Changes to a minibinder against a gammaproteobacterial peptidyl-prolyl cis-trans isomerase

The starting design is a 64-residue minibinder with three strands and a helix. It has no reliably predicted position on its target, a peptidyl-prolyl cis-trans isomerase from Gammaproteobacteria. All structures and binding effects described here come from computation rather than experiment.

Target sequence: MIIGPRKVVSFSYKLTDESGQELESSENDPIKFLYGRGQILLGLEDALKGHSVGDEVVVTLTPERAYGLYDEANRHRISVKHVVGNIKRKRPGEIISINTPSGVRNARLIKAGKFNVDIDSNHPLAGRTLHFEMTVKEVRDASPDELAYGHAR

Starting design: MKKFFRKKFIFHRALYGGEGYMFTIKLLDENGKYKFDWIYIDENDPNFDEKLAEARKFLEELLQ

Each variant is built on and compared with the current lead, initially the starting design. Residues belong to the binder unless identified as the target's.

1. R6K+T24I+F36L+D42E alters all three strands, at residues with no established target partners. The combination is computed to be unfavorable. It keeps both charges but removes a hydroxyl and an aromatic ring. The binder's placement remains uncertain, so contacts cannot explain the decline.

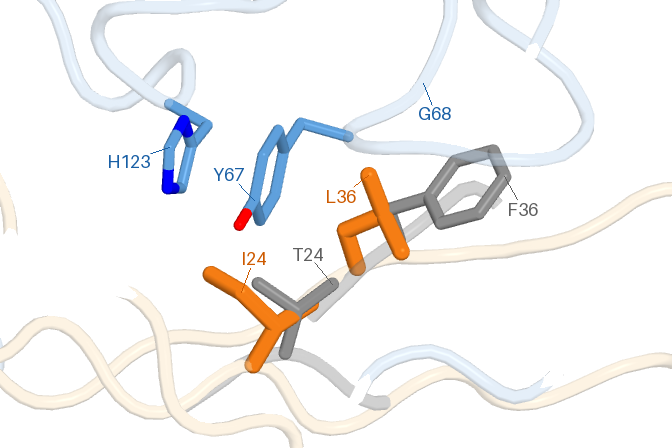
F36L and T24I with target Y67, G68 and H123, with old side chains in gray, new ones in orange and target residues in blue. In every panel, a dashed line is a polar contact in that particular model; some don't hold up in repeat predictions, and the text doesn't count them.

2. A14S+Y16Q+Y40K+L63Q puts polar side chains in the first strand, a loop, the third strand and the helix, where no contacts are yet defined. This variant is computed to be unfavorable and remains without a clear pose. Losing two rings and a leucine could cost packing, but the effects cannot be separated.

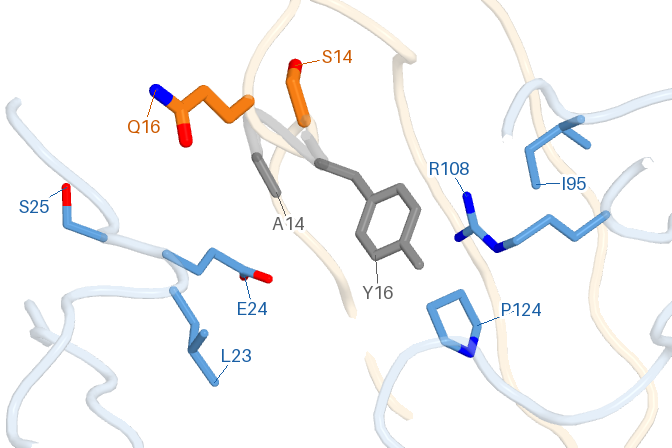
Y16Q and A14S with target L23, E24, S25, I95, R108 and P124.

3. R13Y+Y40K trades charge for a ring in the first strand and does the reverse in the third. Neither original residue has an assignable partner. The exchange is computed to be unfavorable, and no dependable interface emerges to show why.

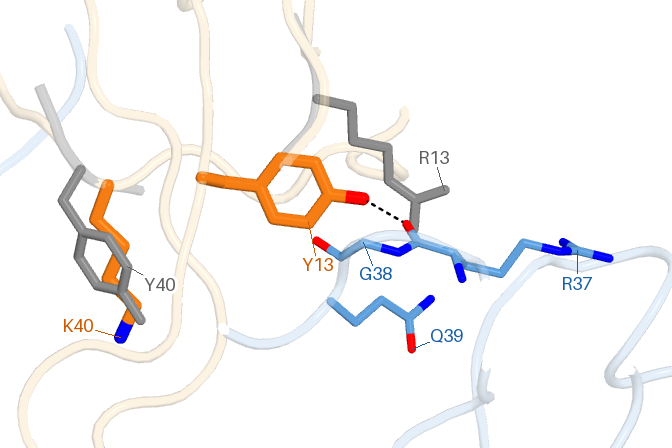
R13Y and Y40K with target R37, G38 and Q39.

4. L63M+Q64S changes the end of the helix and the terminal residue, neither with known contacts. The pair is computed to be neutral. A more flexible hydrophobic side chain and a smaller polar one leave the docking unresolved.

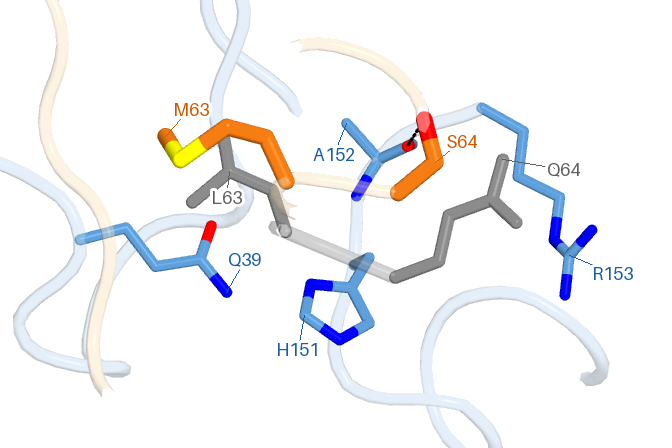
L63M and Q64S with target Q39, H151, A152 and R153.

5. R13Y+Q64I repeats the first-strand tyrosine and makes the terminus hydrophobic, again at residues with no defined partners. The computed effect is negligible, and the pose stays uncertain. Comparison with variant 3 hints that Y40K was the liability there, although it is never tested alone.

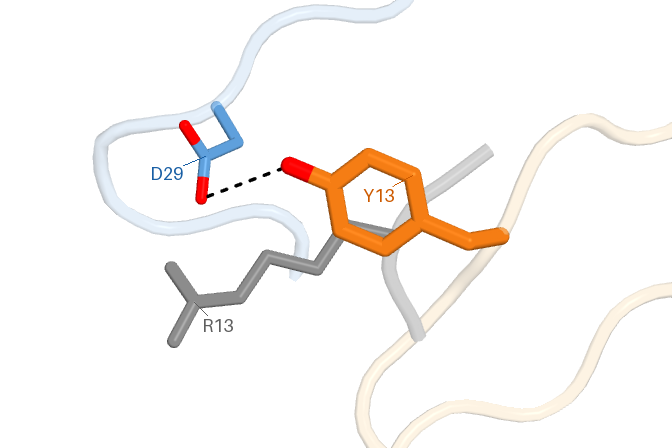
R13Y with target D29.

6. K7F+H12F+Y40L+Q64S adds two phenylalanines to the first strand, removes a third-strand ring and shortens the terminal side chain. None of the replaced residues has a settled contact. Together the changes are computed to be unfavorable. The added hydrophobicity yields no definite binding mode, and the cause of the decline is unclear.

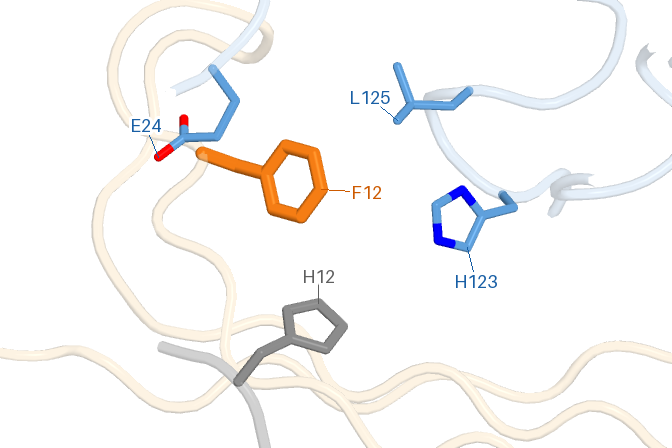
H12F with target E24, H123 and L125.

7. Y16P+W38A removes large aromatic side chains from a loop and the third strand, both still without assigned partners. The result is computed to be unfavorable. Lost packing surface or proline's constraint on the backbone could contribute, but there is no trustworthy pose to check against.

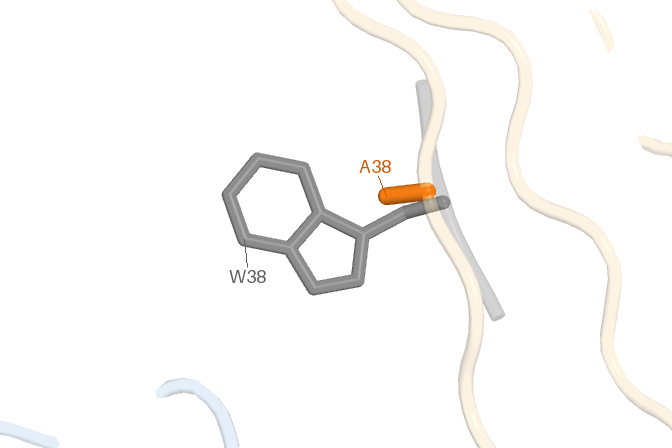
W38A, with no target residue near enough to be drawn.

8. K7E+D37N reverses a positive charge in the first strand and neutralizes a negative one in the third, neither with an identified partner. These changes are computed to be unfavorable. With the binder still unplaced, no specific charge pair accounts for this.

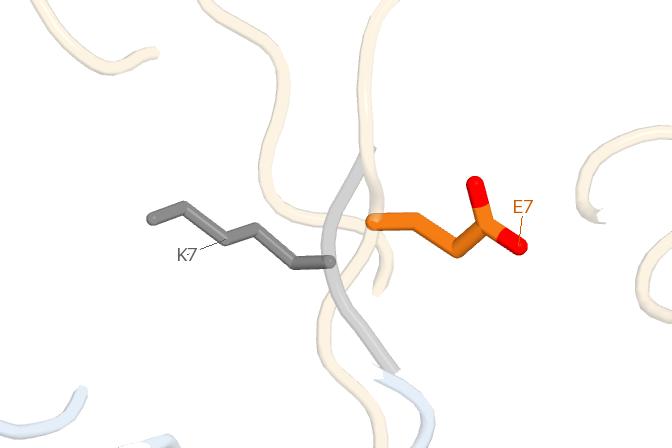
K7E, with no target residue near enough to be drawn.

9. F11Y+K26L adds a hydroxyl in the first strand and removes a charge from the second, at positions whose contacts are undetermined. It is computed to make little difference. No clear pose appears, and the starting design remains the current lead.

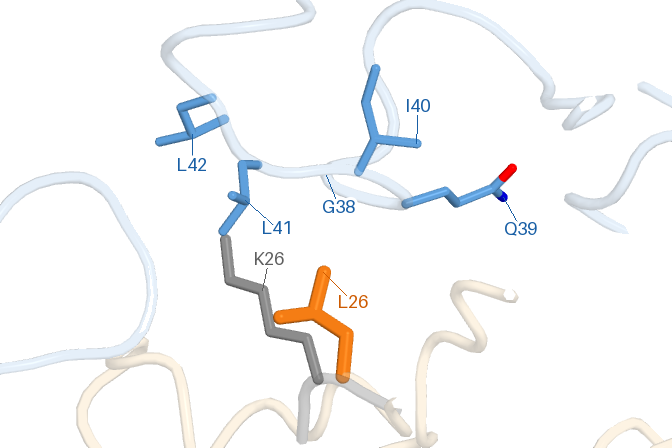
K26L with target G38, Q39, I40, L41 and L42.

10. I10G+F11Y+L15E+G18Q replaces three hydrophobic first-strand residues and a second-strand glycine, all without defined contacts. The set is computed to be favorable and becomes the current lead. A defined pose now appears. Y11 forms a backbone-to-backbone hydrogen bond with target S25 and rests against target E27. Q18 lies against target E94 and I95 and hydrogen bonds to the latter's backbone. G10 only grazes target Y13 and E24 through S26, and E15 brushes target G93. Glycine may make room for the strands to meet, while glutamine supplies a side chain where there was none. No single change can be credited, and F11Y brought no gain when paired with K26L.

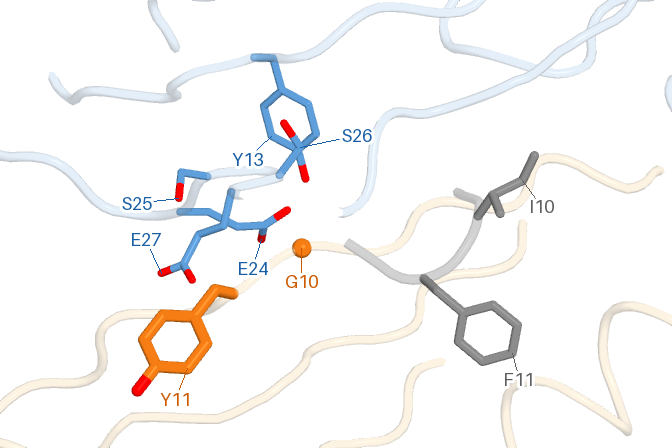
F11Y and I10G with target Y13, E24, S25, S26 and E27.

11. Q18R+F36Y+D37Q+I39L changes Q18, with its hold on target I95, and three third-strand residues. F36 nestles against target L41, A66, Y67 and H123, D37 forms a salt bridge with target R105, and I39 lightly touches target N106. The variant is computed to be unfavorable, and the pose becomes uncertain again. Glutamine cannot keep the salt bridge, and a hydroxyl at position 36 may fit poorly in that largely hydrophobic site, though neither explanation is isolated.

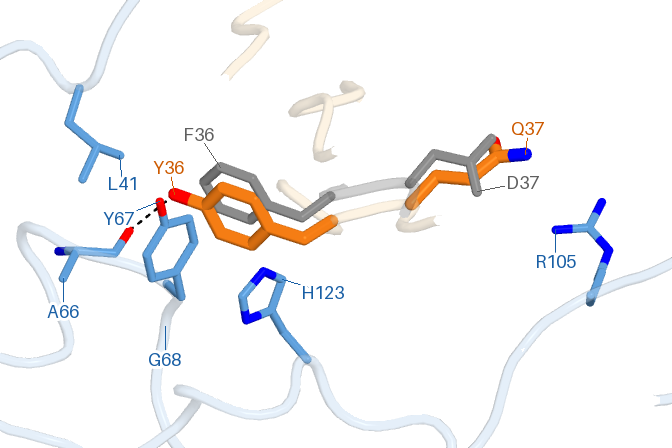
F36Y and D37Q with target L41, A66, Y67, G68, R105 and H123.

12. F5Q+R56E changes a first-strand residue that skims target G38 and Q39 and a helix residue that forms a salt bridge with target D29. This pair is computed to be strongly unfavorable. No reliable pose survives. Replacing attraction to the aspartate with repulsion is a plausible cause, but the lost phenylalanine may also matter.

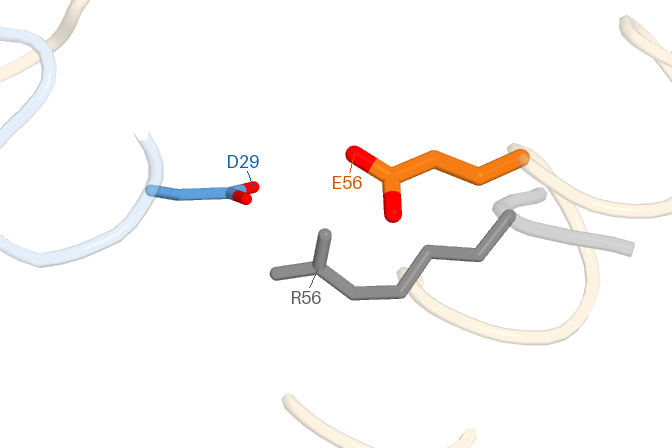
R56E with target D29.

13. R6Y replaces a first-strand arginine that lies along target Q39, I40 and L41 and hydrogen bonds to the backbone of target I40. This single change is computed to be favorable and is carried forward. Y6 keeps the packing and gives up that bond, but now both touches and hydrogen bonds to target Y67. Elsewhere, K8 gains contact with target I31, and F4 leaves target G38. A ring with a polar tip probably suits this mostly hydrophobic patch better than a flexible charged chain.

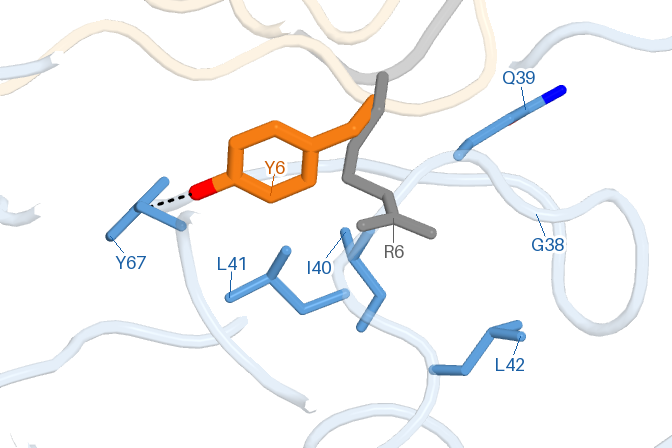
R6Y with target G38, Q39, I40, L41, L42 and Y67.

14. M22L+Y40F changes a second-strand methionine resting on target P124 and a third-strand tyrosine that lies against target I95 and N106 and hydrogen bonds to the latter through its backbone. Computed to be favorable, the pair joins the current lead. L22 still meets target P124. F40 keeps the backbone bond and the contact with target I95, but no longer packs against target N106. No new contact explains the gain, though the less flexible leucine may help. F40 retains the ring that the earlier lysine and leucine lacked, which suggests a preference for an aromatic residue, but all these changes came in combination.

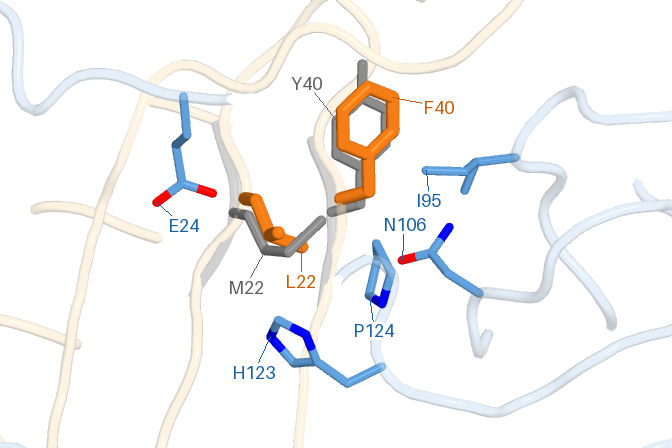
M22L and Y40F with target E24, I95, N106, H123 and P124.

15. W38S shrinks a third-strand tryptophan that sits among target I95, N106, A107, N122, H123 and P124 and hydrogen bonds to the backbone of target S121. On its own, the change is computed to be strongly unfavorable. The binder loses its defined placement. Serine is probably too small to fill the site or reach the same backbone partner, consistent with the decline when alanine was tried here in variant 7.

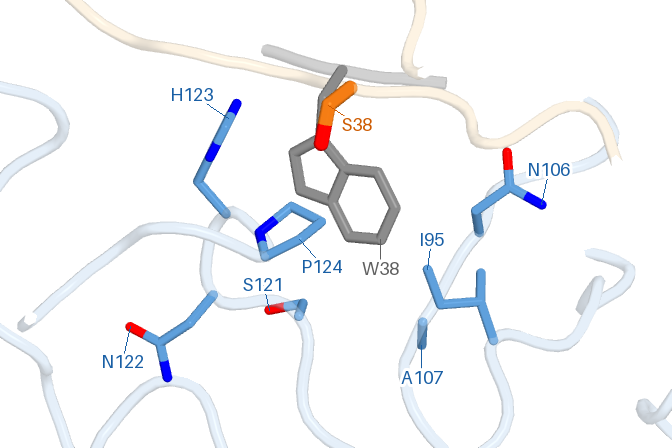
W38S with target I95, N106, A107, S121, N122, H123 and P124.

16. F9V+N44K changes a first-strand residue touching target D29 and a loop residue with no persistent target contact. The variant is computed to be favorable and becomes the current lead. V9 still touches target D29, K44 has no lasting partner, and R13 loses a salt bridge with target E27. The contacts do not explain the gain. Valine's preference for strands, or added positive charge facing an acidic target, might contribute.

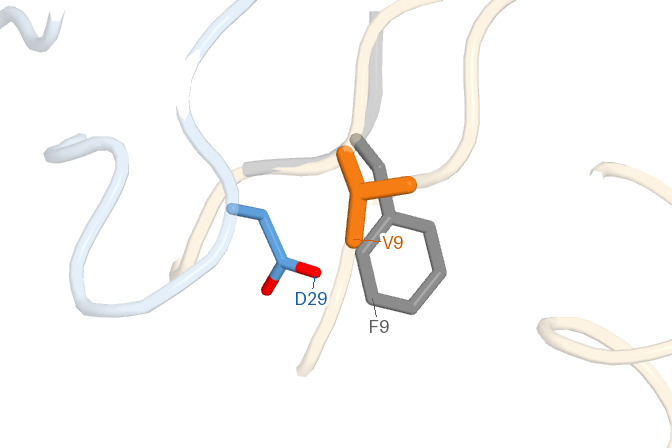
F9V with target D29.

The best design is variant 16, which carries R6Y+F9V+I10G+F11Y+L15E+G18Q+M22L+Y40F+N44K. It is computed to be far more favorable than the start, with a confidently predicted interface.

Final design: MKKFFYKKVGYHRAEYGQEGYLFTIKLLDENGKYKFDWIFIDEKDPNFDEKLAEARKFLEELLQ

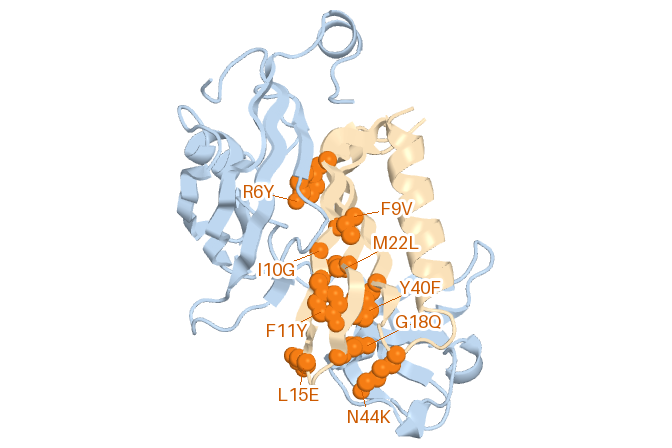
The whole final complex, with the target in pale blue, the binder in pale orange and side chains that differ from the start as orange spheres.

The predictions favor a binder that pairs a strand with the target and fills the neighboring hydrophobic sites. The backbones of Y11 and R13 bond to target S25 and L23, with H12 adding hydrogen bonds to target L23 and E24. The clearest side-chain preferences, each from a single change, are tryptophan at position 38, beside target I95 and N122 through P124, and tyrosine at position 6, reaching target Y67.

Around these, the modelled interface uses hydrophobic side chains: F36 against target L41, Y67 and H123, L22 against target P124, and F40 against target I95. Q18, T24 and Y16 supply hydrogen bonds to target I95, H123 and P92, respectively. Charges are complementary, with K8, R13 and R56 facing target E24, E22 and D29, and D37 facing target R105. These roles rest on contacts and combined changes, so they are less certain.

The predictions argue most clearly against a small residue at position 38. More tentatively, they disfavor an acid at position 56, loss of the acid at position 37, and loss of the ring at position 40.